The target, a DUF4468 domain-containing protein from Spirosoma, poses a problem of mixed chemistry. Its site is built largely from β-strands, with greasy side chains lying among charged ones. A helical binder has to cover the former without stranding a polar group away from water.

Target sequence: MLRICIASLLLGLGLVTAKTTQAQTLTENTAWLKEQLNELVDNSEAKPVFDFNDCLMTMNVDTKEEGIRVKMDMNWPLKEIRKVSYKAASNGNYTLVLDVPANQVKGKVKVGIFSKTLREKGDGGHTSFDLNTRDEKRIQAIQQRFETSIRQCQRGS

Starting binder, 63 residues: MSIKELIEEKKKELEELLDILLEMLFDPNGGEFSPKIKRLAKAFKEKMEILEELEEEEEEEEE

Folding the sequences together gives this model.
């Protein structure tokens, strides 16, 4: 009886330990993507800033050039992204390409007192981001994490 | 072309620069954000200066 009780406790602890392995949530995937995109996109003063708010990817530019403030705000709903791909650029870096209908992308730009909202584009389109890396395995990991995040958003709708 | 017509033409040119900024993300070949934004901001500043001069000329004509 004592040996059976000890074995049952050890099996229970073993099962709990095995079941506590890390799970990849949408929040964990998009936090990782946020860090990769912000590290790798453009390294100058007009650098875009990426963020994820649940199933919405956002990009913000807020810079001052030649005494003029340039602000851009762009939003991509993850569940509307049809394909994630990448290609080599001529400088040896990689370009991340999102196939997303342009009419699903929300965008606004303000330069000085002038502003304009992105609208009435067709359903064709690609959004491209040049990433400052020559590591194809890193780009493949970014692609895969994007695809996983997209599927997670599609399942939640 | 009247001063008022020149003012409206320059405003249209400034709005076209905003379209170029918005559309640079839809280039399937990519491109560097910072150089494009910097060039467009410089062009925007130059056109704004012309617009401001035209608006001053219009005010002088009116009083």
């Amino acid at each position: 009886m004592l040996r059976i009780c000890i074995a049952s406790l050890l099996l229970g602890l073993g099962l709990v330990t095995a079941k506590t392995t890390q799970a990849q949530t949408l929040t964990e995937n998009t936090a990782w993507l946020k860090e990769q995109l912000n590290e790798l996109v453009d390294n100058s003063e007009a650098k875009p800033v990426f963020d994820f708010n649940d199933c919405l990817m956002t990009m913000n530019v807020d810079t001052k050039e030649e005494g003029i403030r340039v602000k851009m705000d762009m939003n991509w709903p993850l569940k509307e992204i049809r394909k994630v791909s990448y290609k080599a650029a001529s400088n040896g870096n990689y370009t991340l390409v999102l196939d997303v209908p342009a009419n699903q992308v929300k965008g606004k730009v303000k330069v000085g007192i002038f502003s304009k909202t992105l609208r009435e584009k067709g359903d064709g389109g690609h959004t491209s981001f040049d990433l400052n890396t020559r590591d194809e395995k890193r780009i493949q990991a970014i692609q895969q994490r994007f695809e996983t995040s997209i599927r997670q958003c599609q399942r939640g709708s | 072309m009247s001063i008022k017509e020149l003012i409206e033409e320059k405003k249209k040119e400034l709005e076209e620069l905003l379209d170029i900024l918005l559309e640079m993300l839809f280039d399937p070949n990519g491109g560097e954000f910072s150089p494009k934004i910097k060039r467009l901001a410089k062009a925007f500043k130059e056109k704004m200066e012309i617009l401001e001069e035209l608006e001053e000329e219009e005010e002088e004509e009116e009083e």

Structures and outcomes alike are in silico predictions, reflecting a model's assessment of the interface rather than any measurement. The binder has two helices joined by a loop. Each round mutates the template, meaning the best design so far, and is compared with it. Target residues are labelled as such, and all others are the binder's.

## Round 1: Leucines of helix 1

Under L18K, L21K and L25E, predicted binding is severely impaired, and the model finds no reliable pose. In the template, L18 lies against target V109, V111 and F114, L21 against target V109, and L25 against target M59, M74 and W76. Burying charges on these nonpolar surfaces is probably costly, so the template stays.

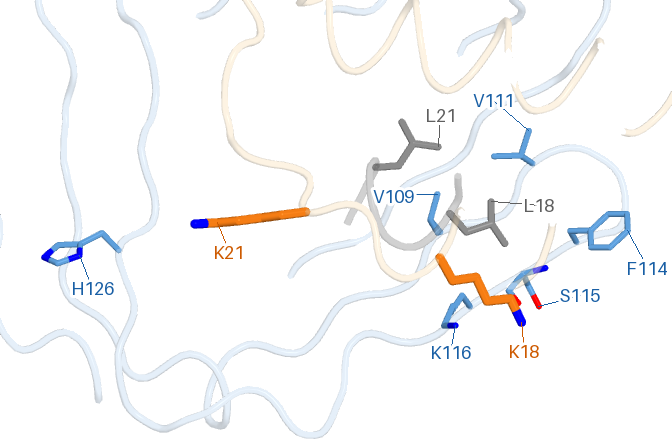
L18K and L21K, overlaid on the earlier pose near target V109, V111 and F114, with old side chains gray, new ones orange and target residues blue. Each close-up shows one of several predicted models, with close polar atoms joined by dashes; the description keeps to bonds found in a majority of the models.

## Round 2: The end of helix 1

Together, D19Q, L25M and F26L improve predicted binding. Q19 gives up a salt bridge to target K116 but hydrogen-bonds to the backbone of target R119. M25 rests on target M72 and M74, while L26 keeps target V105 and L118 and adds M74. These more flexible side chains may fit the methionine-rich surface better, though no mutation is tested alone. All three enter the template.

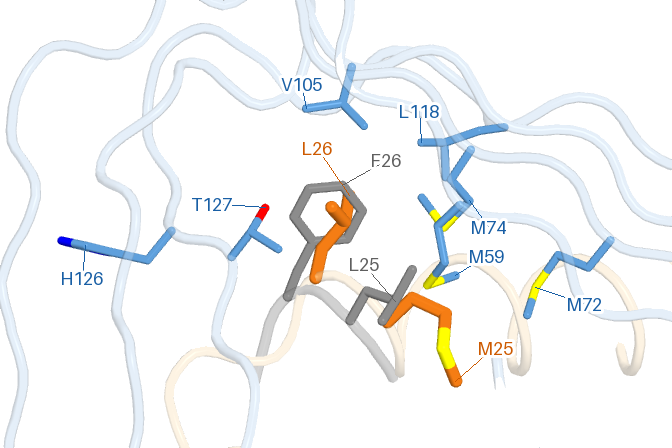
F26L and L25M with target M59, M72, M74, V105 and L118.

## Round 3: The loop

Once P28V and G30E are made, the binder is expected to grip the target more tightly than the template does. Proline has no backbone NH to donate, whereas V28 pairs its backbone with target S128 and D130 and sets its side chain against target V41, M59 and F129. G30 offered only a backbone bond to target S128; E30 bonds to target N91, N93 and D130. The loop plausibly gains by engaging the strand more fully, and both mutations are kept.

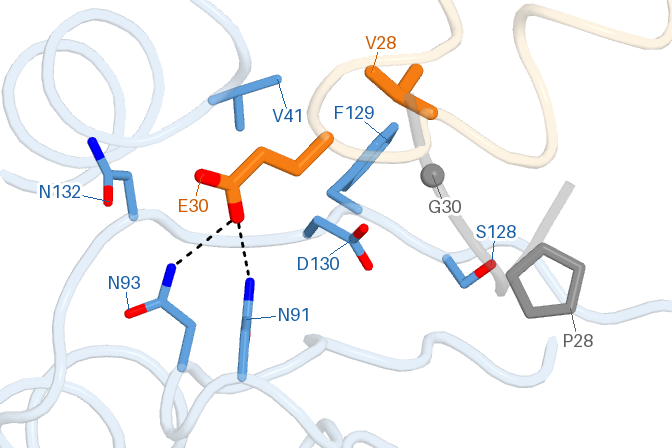
P28V and G30E, with the old binder overlaid on the new pose, beside target V41, N91, N93, S128, F129 and D130.

## Round 4: Positions 22, 23 and 37

With L22I, E23D and I37Y, the predicted interaction is strongly disfavoured, and no trustworthy pose emerges. L22 had nestled against target G107, K108, V109 and L118, E23 had paired with target K121, and I37 had touched target M72. Branching near the backbone, a shorter acid or a bulky ring could each spoil the fit. None is retained.

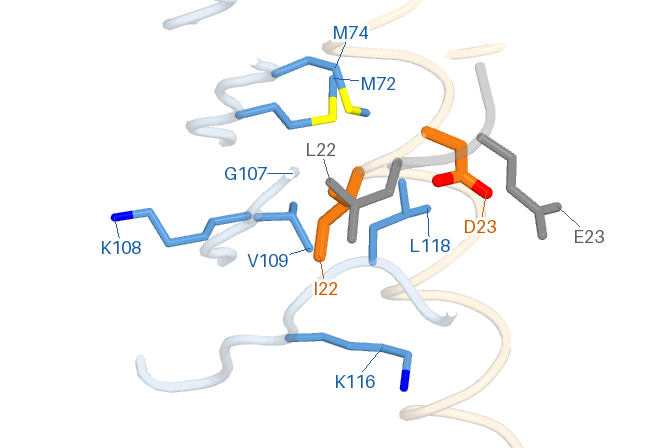
L22I and E23D, overlaid on the earlier pose near target G107, V109 and L118.

## Round 5: Both helices

With E15S, L21M and I37L in place, the binder is predicted to outbind the template. S15 replaces a salt bridge to target K116 with a hydrogen bond. M21 only grazes target V70, M72, V109 and V111, and L37 meets target M72 just as I37 did. A41 also picks up target I68, but the contacts offer no clear explanation for the gain. This variant becomes the template.

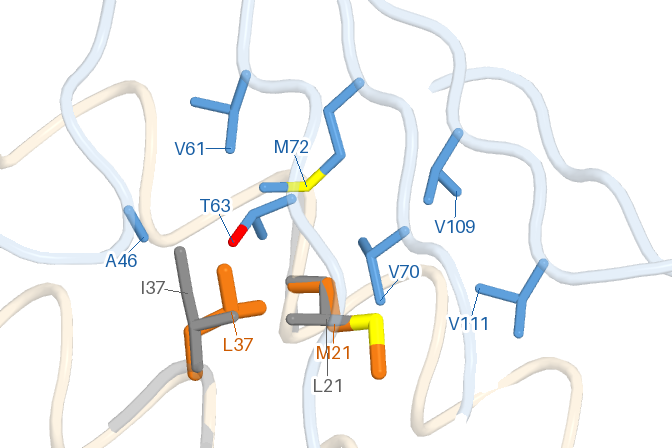
I37L and L21M with target V61, V70, M72, V109 and V111.

## Round 6: Positions 22, 32 and 34

After L22Q, E32Q and S34P, computed affinity is much lower. L22 spanned target M74, G107 to V109, T117 and L118, but Q22 holds only L118, suggesting that an amide suits this hollow poorly. P34 touches target N43 and E45 but loses serine's bond to the backbone of target A46. Position 32 has no lasting contact either way, and E16 and Q19 let go of target R119. The template is unchanged.

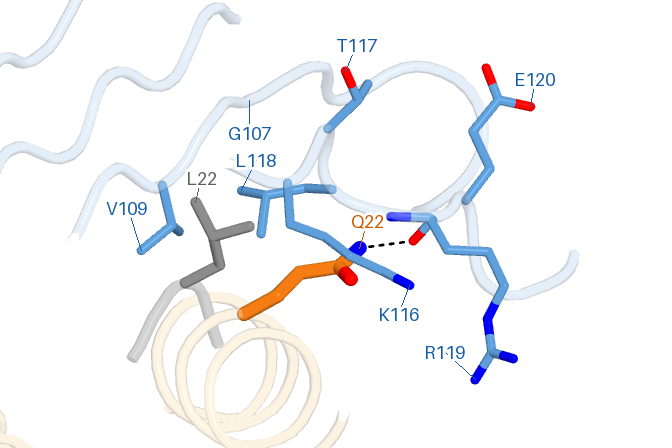
L22Q with target G107, V109, T117 and L118.

## Round 7: Positions 19 and 37

Modelled binding under Q19D and L37I is impaired. Both restore starting residues. D19 regains the salt bridge to target K116 but loses target R119, as does E16, while I37 keeps target M72 and adds A46. Holding target R119 may matter more than the restored charge pair, although position 37 could contribute. The template keeps Q19 and L37.

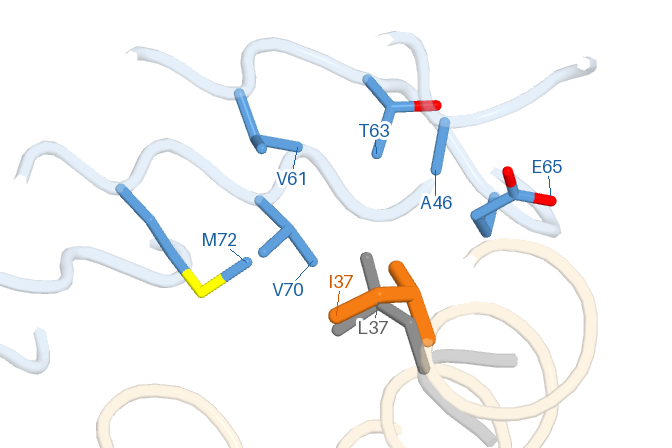
L37I with target A46, V61, V70 and M72.

## Round 8: Positions 26, 41 and 44

L26F, A41G and F44Y sharply weaken predicted binding, leaving no dependable pose. L26 had lain on target M74 and W76, A41 on target E65 and I68, and F44 on target I68, V111 and F114. Glycine tends to destabilise helices, and tyrosine brings a hydroxyl to a greasy patch. The starting design accommodated F26, so that ring need not be the cause. All three are dropped.

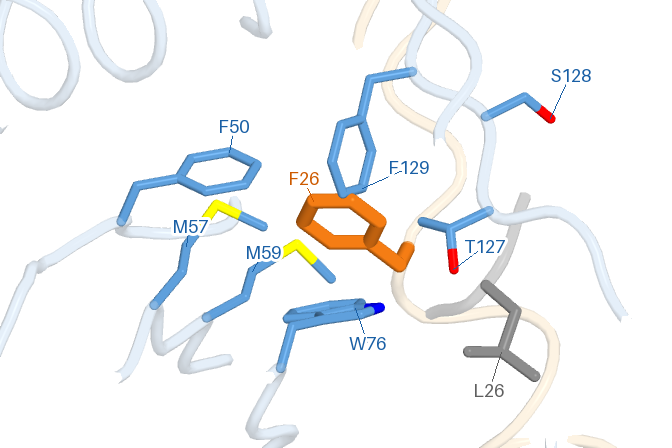
L26F, overlaid on the earlier pose near target M59, W76 and F129.

## Round 9: Two glutamates

Once E16H and E30Q are made, the binder is expected to grip about as tightly as the template does. H16 loses the salt bridge to target R119. Q30 loses the bonds to target N91, N93 and D130, and merely brushes target D42, N43 and D130. These polar links seem dispensable, perhaps because water competes for them. With no gain, the template stands.

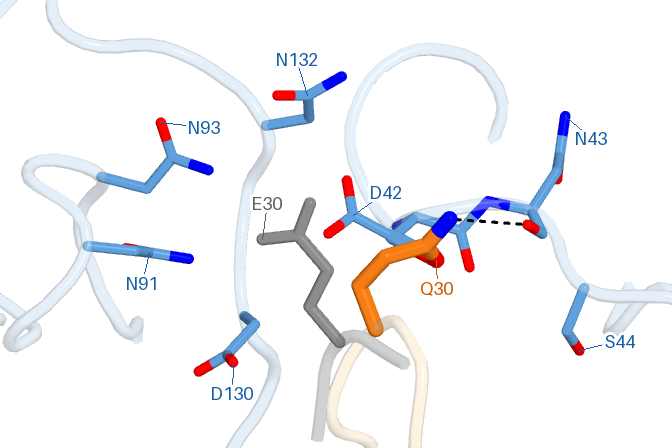
E30Q with target D42, N43, N91, N93 and D130.

## Round 10: Positions 16, 27 and 51

Under the E16N, D27P and L51F variant, the modelled interaction is heavily disfavoured. N16 loses target R119, though round 9 tolerated that loss. P27 skims target S128 as D27 did, and F51 still meets target F114. Nearby, L26 loses target W76 and V28 loses target V41, so proline may be distorting the loop. The variant is set aside.

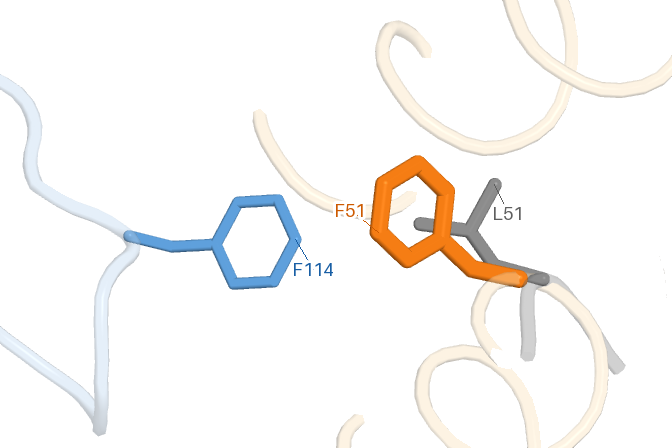
L51F with target F114.

## Round 11: Positions 19, 21 and 27

With Q19I, M21R and D27S in place, the binder is predicted to fall far short of the template, with no convincing pose. Isoleucine lacks the amide with which Q19 can bond to the backbone of target R119. Arginine brings charge to where M21 lightly touched target valines and M72, while D27 had little contact to lose. Either of the first two could be responsible, and the template remains.

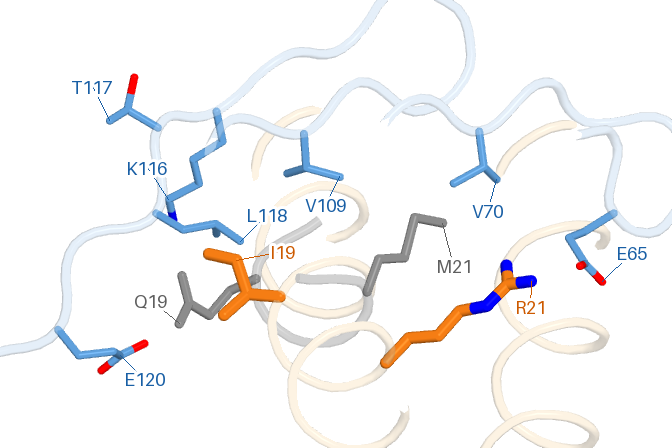
Q19I and M21R with target V70, V109, K116 and L118.

## Round 12: Positions 14, 19 and 51

After L14W, Q19T and L51N, expected affinity is far lower, and the model cannot settle on a pose. L14 and L51 both lean on target F114, where tryptophan may be too large and asparagine too polar. Threonine may also be too short to reach target R119 as Q19 does. Nothing carries forward.

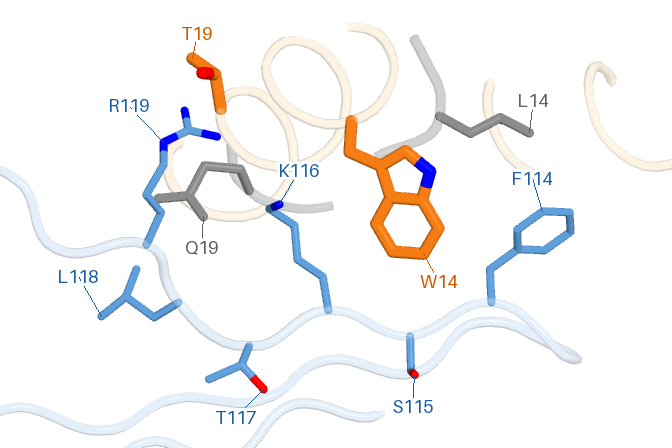
L14W and Q19T, overlaid on the earlier pose near target F114, K116 and R119.

## Round 13: Nonpolar exchanges

Under L22I, A41L and F44W, computed binding is greatly impaired, with no credible pose. All three remain hydrophobic, which points to shape: L41 and W44 add bulk where A41 and F44 meet target I68, and I22 moves the branch that L22 presents near target V109. L22I also features in round 4, but is never isolated. The template is retained.

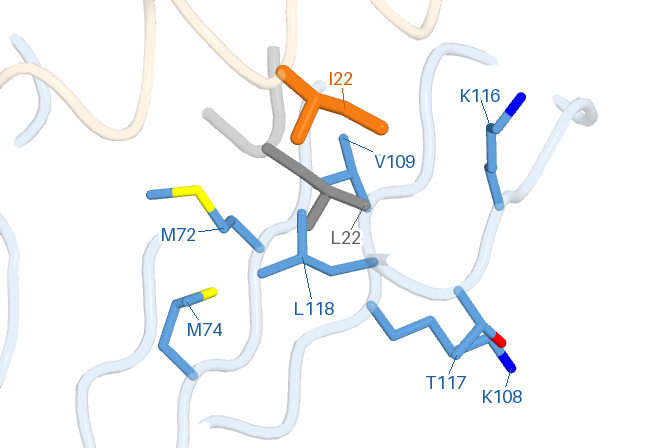
L22I with target M74, V109, T117 and L118.

## Round 14: Positions 25, 26 and 32

M25G, L26E and E32K drastically weaken predicted binding, and no pose is assigned with confidence. Glycine removes the side chain covering target M59, M72 and M74, and glutamate puts a charge where L26 met target M74 and W76. These changes are likelier causes than the charge reversal at E32, which had no stable partner. The template stays.

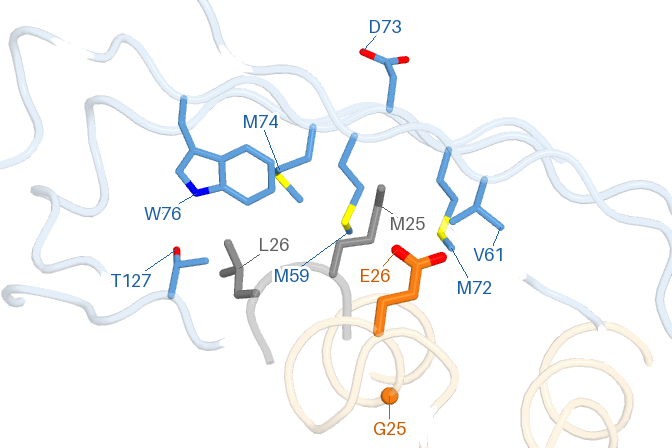
M25G and L26E, overlaid on the earlier pose near target M59, M72, M74 and W76.

## Round 15: Positions 28 and 45

Once V28A and K45R are made, the binder is expected to grip more loosely than the template does. A28 keeps the backbone pairing with target S128 and D130 but no longer reaches target V41, M59 or F129. R45 preserves lysine's contacts and adds a salt bridge to target E66. The lost nonpolar packing probably outweighs that addition, and neither mutation is kept.

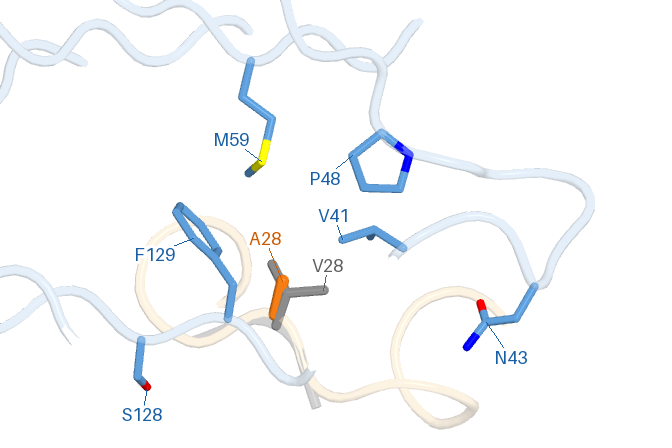
V28A with target V41, M59, S128 and F129.

## Round 16: Positions 14 and 18

With L14A and L18D, the predicted interaction is strongly disfavoured, and the pose becomes uncertain. Alanine shortens the side chain that touched target F114, and aspartate places a charge where L18 covered target V109, V111 and F114. As in round 1, charge at position 18 is a likely culprit. The template is unchanged.

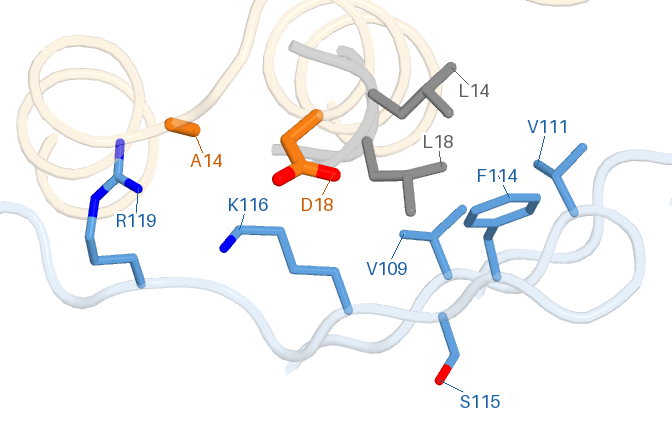
L18D and L14A, overlaid on the earlier pose near target V109, V111 and F114.

## What the target asks of a binder

The best design comes from round 5 and is predicted to bind far better than the start. It carries E15S, D19Q, L21M, L25M, F26L, P28V, G30E and I37L.

Final binder: MSIKELIEEKKKELSELLQIMLEMMLDVNEGEFSPKLKRLAKAFKEKMEILEELEEEEEEEEE

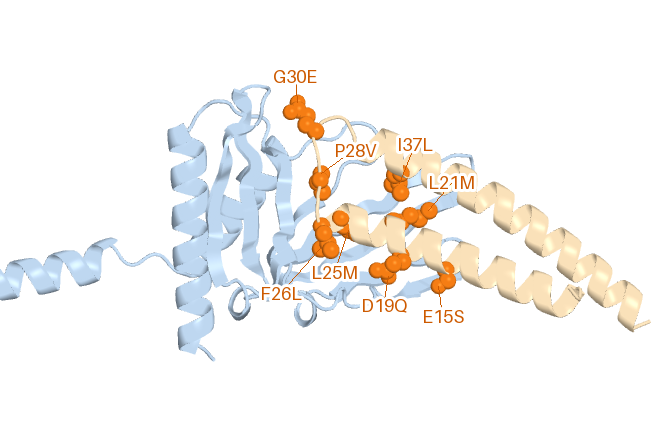
The final complex, with the target pale blue, the binder pale orange and side chains that differ from the start as orange spheres.

Since mutations always come in groups, each preference is an inference. The predictions favor a continuous nonpolar face: leucines at 18 and 22 along target V109, M25 and L26 over target M74, and L37 on target M72. L14, F44, M48 and L51 gather around target F114, with a small A41 beside target I68. In the loop, they favor valine at 28, which combines backbone pairing to target S128 and D130 with hydrophobic packing. At the rim, they favor glutamine at 19 reaching the backbone of target R119, while the glutamates at 16 and 30 appear negotiable.

The predictions argue against charged or polar groups on the nonpolar face, extra bulk at 14, 41 or 44, glycine in the helices and proline at 27 or 34. Above all, they favor preserving close hydrophobic packing over adding salt bridges.